# A minibinder against a DUF695 domain-containing protein

The target was a DUF695 domain-containing protein from Gammaproteobacteria.

Target sequence: MFGKIFGRNKDKALKEKEVRIVLPEESYTLLEWKKDDLPCIGMLNSGLIGFEHREIFGWHLSVIIDFDDLAEHGMPSEDEQAIVDPFCDQLDEEIKAGGNALFLVRETWNNTRRVVWRVYDPEVAHQHLQYIVDHYRYPRQFDWHMEQDLEWEQADWYFKQLRT

Starting binder sequence: MSLEALFAVRSVERLARRGYISEEQASRMLALVEEADLTADEKIKFIVFVQRLGQELRERRESGDPGLALTPDEVMRRLEEGLRAIIEESEQ

A model of the two together, with the target as the first chain:
Amino acid sequence: MFGKIFGRNKDKALKEKEVRIVLPEESYTLLEWKKDDLPCIGMLNSGLIGFEHREIFGWHLSVIIDFDDLAEHGMPSEDEQAIVDPFCDQLDEEIKAGGNALFLVRETWNNTRRVVWRVYDPEVAHQHLQYIVDHYRYPRQFDWHMEQDLEWEQADWYFKQLRT
Amino acid sequence: MSLEALFAVRSVERLARRGYISEEQASRMLALVEEADLTADEKIKFIVFVQRLGQELRERRESGDPGLALTPDEVMRRLEEGLRAIIEESEQ
């Protein structure tokens, strides 16, 4: 009986190109605030605000990287940034590969760098991070946390900081 | 090759990787999706439906009560009903 259920009127298919997934262009907005009396600097991808297919990227992935070269007020030295920033850029490229993730925010606070993505398939992202750990392909210690968040509540917290 | 086509397939495959349906059941579901010849909008609705179902299945498994878990056949019925509902909604 399945064929009868899916015996379809194709007249609506004539508008097939009206709705597609188009990944939004990244657009960066600098956020600055204080957290536990330390500066917190964030670079938010505000390009996600208008993205209509949010539920597809239903997993909130945070990677937290520890700085080794301590600087004042919990910020990394210039030399430390030269080590950590390329690692973050490589993670971003790899985690986003195949359209699996959307970059959300990169934060610096209290001797750590936090990079956050919205992820479609969490096992793909997890397997890649585990591969990095297993092959010692990291210049600094890091951890990650993955949480399902279909409603984008954790991302909306950041977008509210933009106040429009 | 579109993201919606890729993700519709991967969403079903992920249910099998998580053990909610068998690999054979996933193949059958993917065949049904292909035969349905979904529009891009219908594929997106299907992806979202499967994501929501996956959340429910995870919550049931994590409850610790085996009586709340859905069997693979029950999950397949939910998938087939969801696909049907998406198609019927679009034809209205």

All structures and binding changes described here were predicted by computation, not observed in experiments.

## Nonpolar positions on binder helices 3 and 1

The first trial made the mutation A40L in helix 3, where the binder's Ala40 only grazed the target's Val19 and Arg20. The variant showed a large loss of predicted affinity. Leucine packed against both residues, but the binder's Leu3 lost its contact with target Ile21, and the salt bridges from binder Glu4 and Arg14 to target Arg20 and Asp121, respectively, disappeared. The extra bulk may have displaced helix 1.

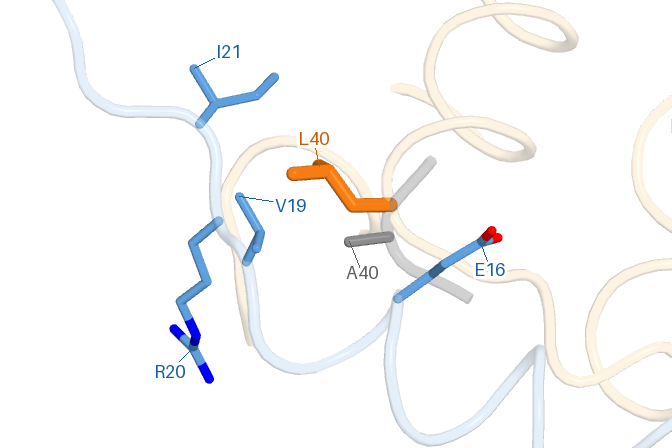
A40L beside target Glu16, Val19, Arg20 and Ile21, with the old side chain gray, the new one orange and target residues blue. In every panel, a dashed line is a polar contact in that particular model; the description keeps to bonds found in a majority of the models.

F7E replaced a helix 1 phenylalanine that lay against the target's Ile56, Phe57 and Tyr120 and made a backbone hydrogen bond to Tyr120. With the starting design still the baseline, the mutation sharply lowered predicted affinity. The variant could not be placed reliably on the target, so its contacts were unknown. A carboxylate was probably a poor substitute for an aromatic ring among nonpolar side chains.

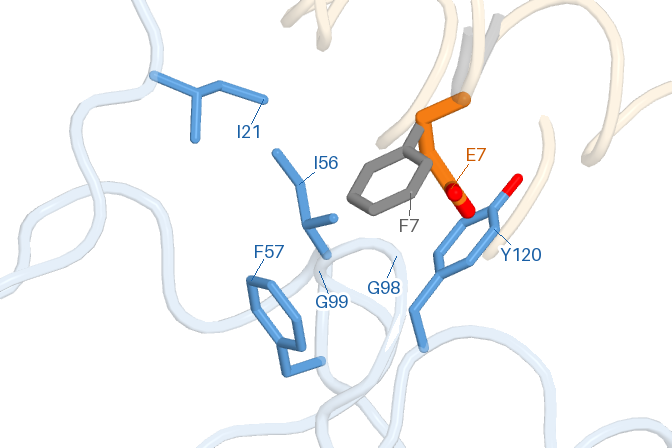
F7E, laid onto the baseline's pose, among target Ile21, Ile56, Phe57 and Tyr120.

## Helix 1 beside target Glu123

R18L removed a binder arginine that formed a salt bridge with the target's Glu123. Binding was predicted to improve, and the variant became the baseline. Leucine scarcely reached Glu123, and binder Asp41 lost its packing against target Val19, so the contacts did not explain the gain. An exposed salt bridge can be worth little, since both charges are already well solvated by water.

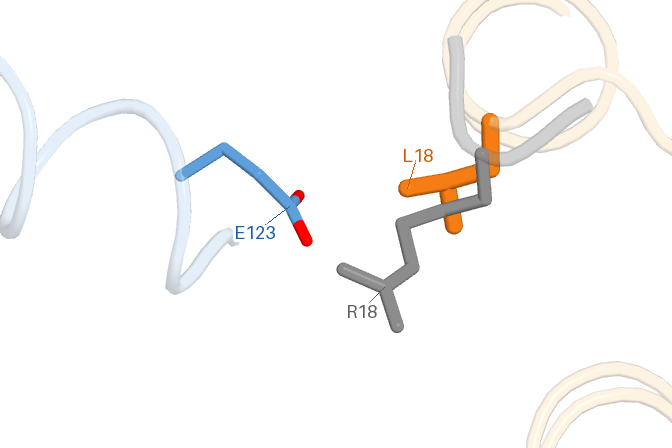
R18L beside target Glu123.

L18E then put an acid in place of that leucine and its faint contact with target Glu123. The binder bearing it was expected to hold the target less well than the baseline, and Leu18 stayed. Glutamate found no steady partner, while the binder's Arg14 and Arg17 both lost salt bridges to Glu123. The new charge plausibly repelled the target's glutamate or competed for those arginines.

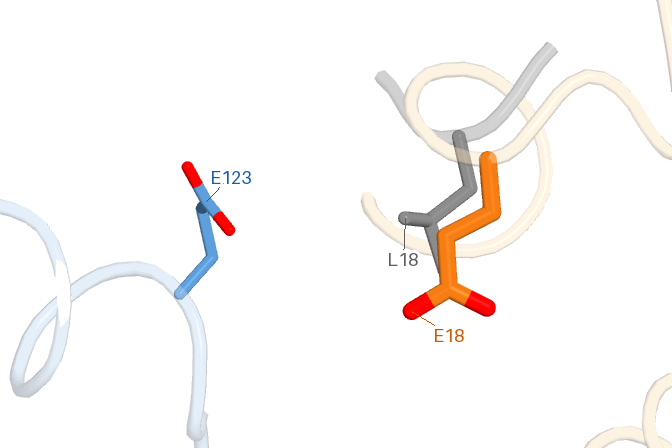
L18E beside target Glu123.

## Helices 4 and 3 and the target's terminal regions

E91Q neutralized a helix 4 glutamate that, in this baseline, lightly touched the target's Arg8, Asn9 and Lys12. Predicted affinity was about level, and the mutation was not kept. Glutamine packed against Arg8 and Asn9, but closer contact so near the binder's end apparently added little.

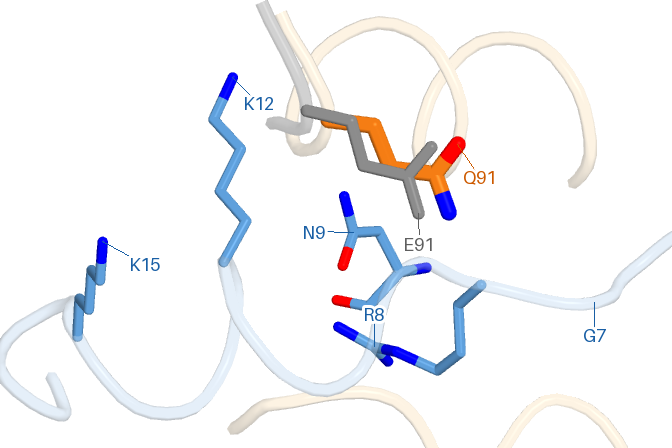
E91Q near target Arg8, Asn9 and Lys12.

On helix 3, Q55R changed a glutamine that rested against the target's Gln148 and Leu150. The mutation raised predicted affinity over the baseline and was carried forward. Arginine kept both contacts and formed a salt bridge with target Glu151, which binder Arg52 gave up. Position 55 may have been the better place from which to meet this acid, with one long side chain supplying both packing and charge.

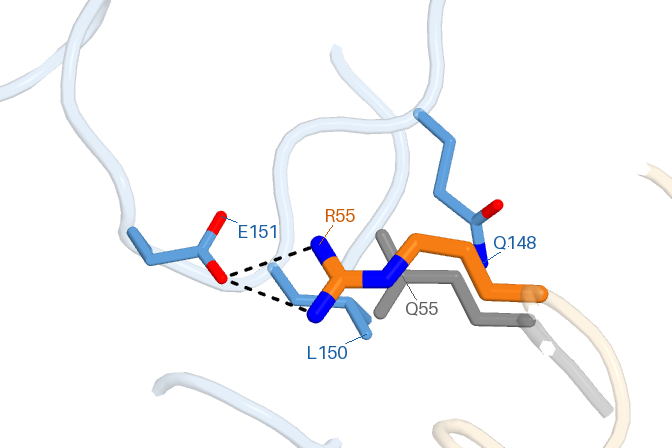
Q55R with target Gln148, Leu150 and Glu151.

R84Y altered a helix 4 arginine that had no consistent target contact in the baseline. Computed binding was essentially unchanged, and Arg84 remained. Tyrosine lay against the target's Met1 and Ile5, but chain ends are often mobile, which could explain why covering this one brought no benefit.

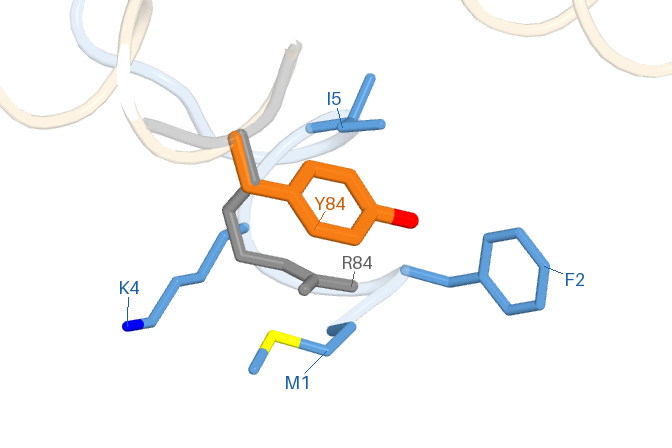
R84Y near target Met1, Phe2, Lys4 and Ile5.

Back on helix 3, Q51I replaced a glutamine that hydrogen-bonded to the backbone of target Ile56. The binder bearing it was predicted to bind more tightly than the baseline and took its place. Isoleucine packed against the target's Ile56, Tyr120 and Leu150, although binder Arg52 stopped packing against target Glu55. Burying a branched hydrocarbon among these largely nonpolar residues probably outweighed the lost hydrogen bond, extending the patch already occupied by binder Phe7.

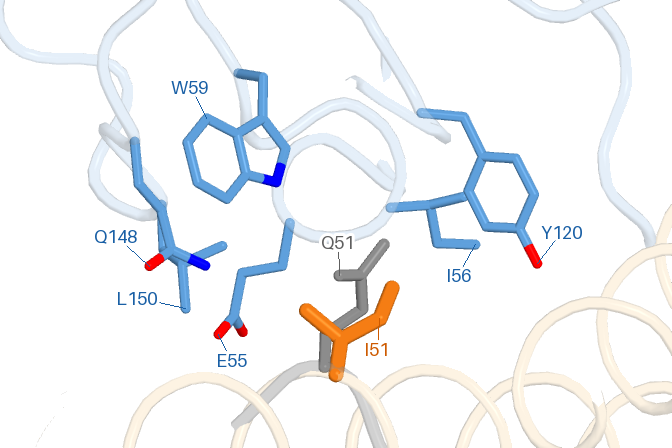
Q51I among target Ile56, Trp59, Tyr120 and Leu150.

## Helix 4 and the loop before helix 3

E88R reversed the charge of a helix 4 glutamate that leaned on the target's Lys4. The variant roughly matched the baseline in predicted affinity and was set aside. Arginine made no lasting target contact, suggesting that the contact with Lys4 had contributed little.

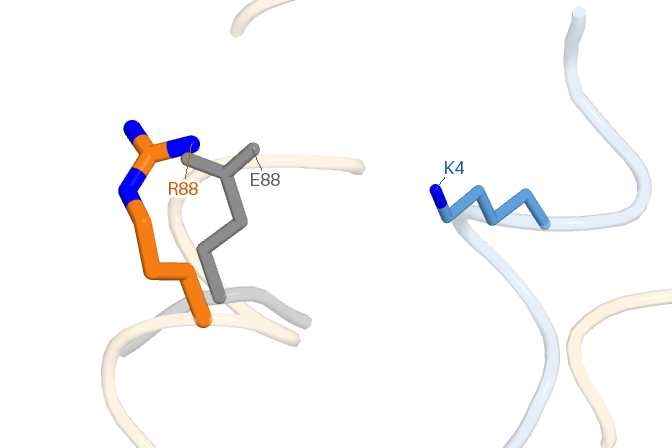
E88R beside target Lys4.

T39D changed a binder loop threonine that just brushed the target's Ala13. The mutation kept modelled affinity near the baseline and was not adopted. Aspartate made only a glancing contact with target Lys12, so the opposite charges probably never paired closely enough to matter.

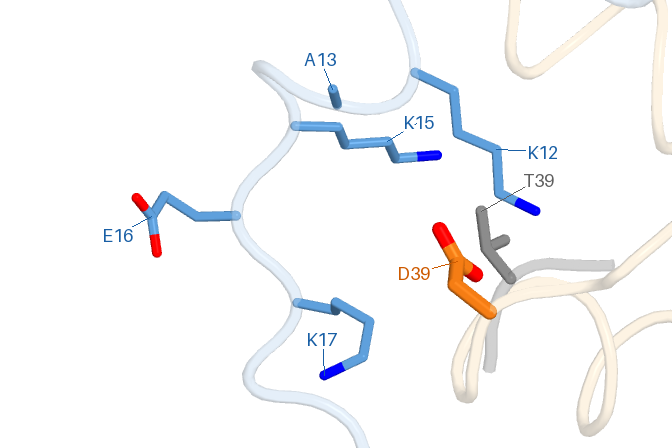
T39D near target Lys12, Ala13, Lys15, Glu16 and Lys17.

E88N returned to the binder glutamate beside target Lys4, this time with a shorter, neutral amide. Binding was predicted to be about the same, and Glu88 stayed. Like arginine, asparagine had no steady partner. Acidic, basic and neutral residues thus fared alike, as would be expected of a largely exposed position.

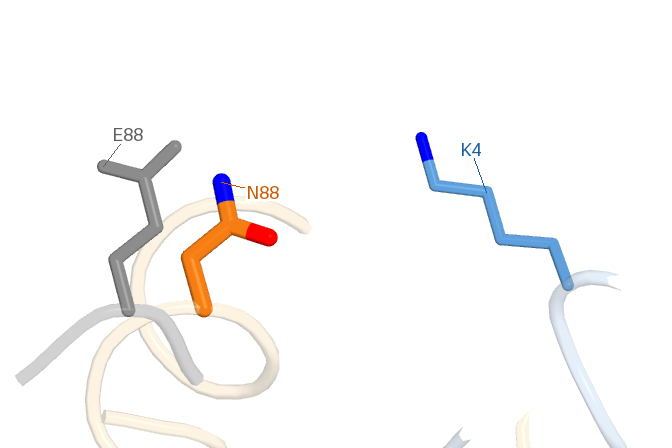
E88N beside target Lys4.

## Helices 1 and 3 around target Ile56 and Leu150

F7Q put a neutral polar side chain where the binder's ring met target Ile56, Phe57 and Tyr120. The result was a large loss of predicted affinity, and Phe7 was retained. Glutamine preserved the backbone hydrogen bond and packing with Tyr120 but lost Ile56 and Phe57. Taken with F7E, this suggested that losing the ring's nonpolar contacts was costly even when no charge was introduced.

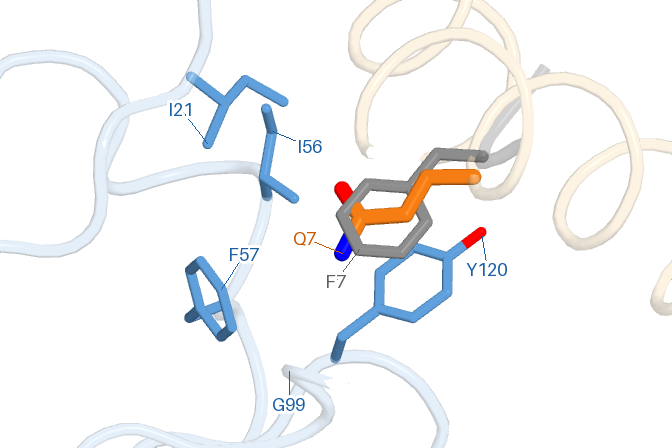
F7Q among target Ile21, Ile56, Phe57 and Tyr120.

I44Y enlarged a helix 3 isoleucine that sat against the target's Val19, Arg20, Ile21 and His53. The mutation left computed affinity close to the baseline and was not carried forward. Tyrosine packed against His53 and target Ile56, leaving the other three. Elsewhere, binder Arg10 gained a hydrogen bond to the backbone of target Gly98, while binder Phe7, Arg17 and Asp41 each lost an interaction. Gains and losses may have cancelled.

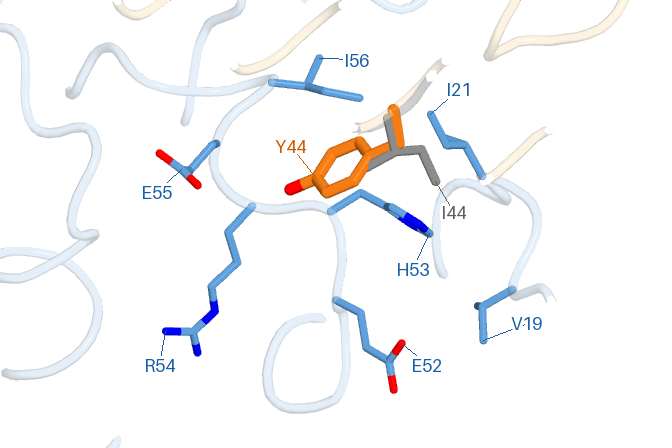
I44Y among target Val19, Ile21, His53 and Ile56.

R55H replaced the binder arginine that packed against target Gln148 and Leu150 and paired with Glu151. Predicted binding was greatly weakened relative to the baseline, so Arg55 stayed. Histidine kept that packing and hydrogen-bonded to Gln148, but the salt bridge vanished and binder Ile51 lost contact with target Leu150. A new hydrogen bond from binder Arg10 to the backbone of target Gly98 did not compensate. Like glutamine, the mostly neutral histidine probably lacked the reach and charge to engage Glu151.

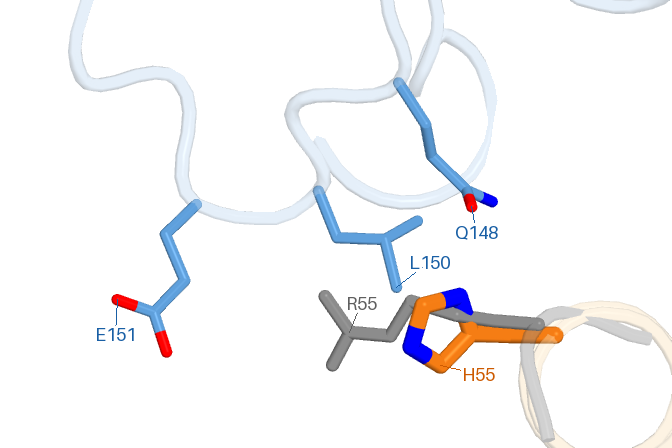
R55H with target Gln148, Leu150 and Glu151.

## Helices 2 and 4 and the target's N-terminal segment

L32F placed an aromatic ring on helix 2, where the baseline's leucine touched target Phe6. The variant showed no clear change in predicted affinity, and Leu32 was kept. Phenylalanine packed against target Phe2 instead, apparently trading one nonpolar contact for another of similar worth.

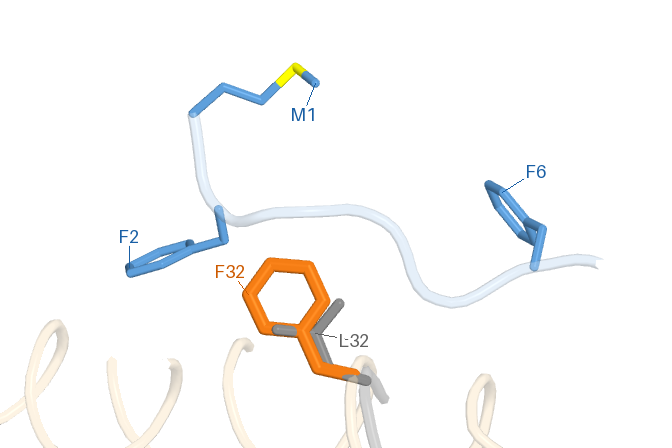
L32F near target Met1, Phe2 and Phe6.

S90A removed the hydroxyl from a helix 4 serine in marginal contact with target Lys12. The binder bearing it was expected to bind about as well as the baseline, which was retained. Alanine had no persistent target contact, and binder Ala36 lost its backbone hydrogen bond to target Arg8. Neither interaction seemed to carry much weight.

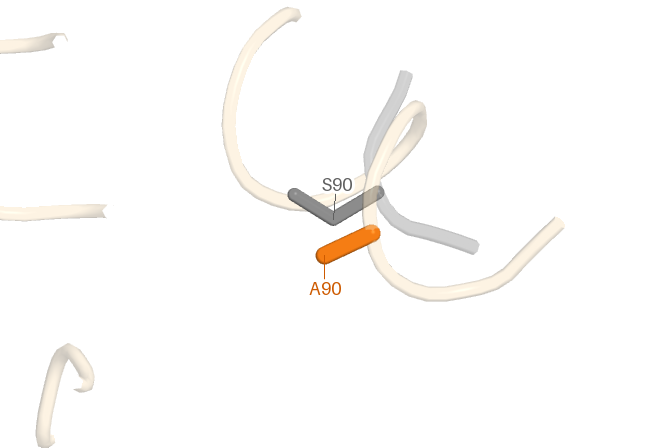
S90A, with no target residue close enough to be drawn.

## The whole interface

The best design of the series combined R18L, Q55R and Q51I, and was predicted to bind far better than the start.

Its sequence: MSLEALFAVRSVERLARLGYISEEQASRMLALVEEADLTADEKIKFIVFVIRLGRELRERRESGDPGLALTPDEVMRRLEEGLRAIIEESEQ

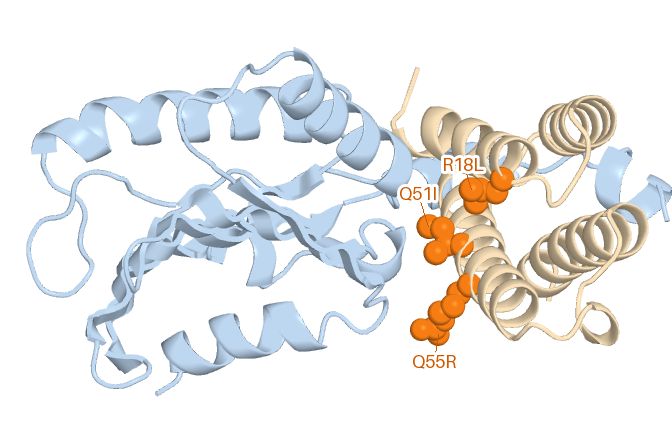
The final complex, with the target pale blue, the binder pale orange and the side chains changed by R18L, Q51I and Q55R as orange spheres.

The predictions favored a binder that covered the target's nonpolar patch of Ile56, Phe57, Tyr120 and Leu150 from helices 1 and 3. That meant an aromatic ring at binder position 7 and a branched hydrocarbon at 51. Beside the patch, they favored a long, positive side chain at 55, able to lie along target Gln148 and Leu150 and reach Glu151. Binder Arg14 and Arg17 paired with the target's Asp121 and Glu123, though neither arginine was tested by mutation. At neighboring position 18, leucine was preferred to both arginine and glutamate.

The choices to avoid, on the same predictions, were a polar or acidic residue at binder position 7, histidine at 55, an acid at 18, and the bulk of leucine at 40, where alanine suited better. Position 44 accepted either isoleucine or tyrosine. The mutations at 32, 39, 84, 88, 90 and 91, around the target's N-terminal segment, made little difference to predicted affinity even when they added contacts.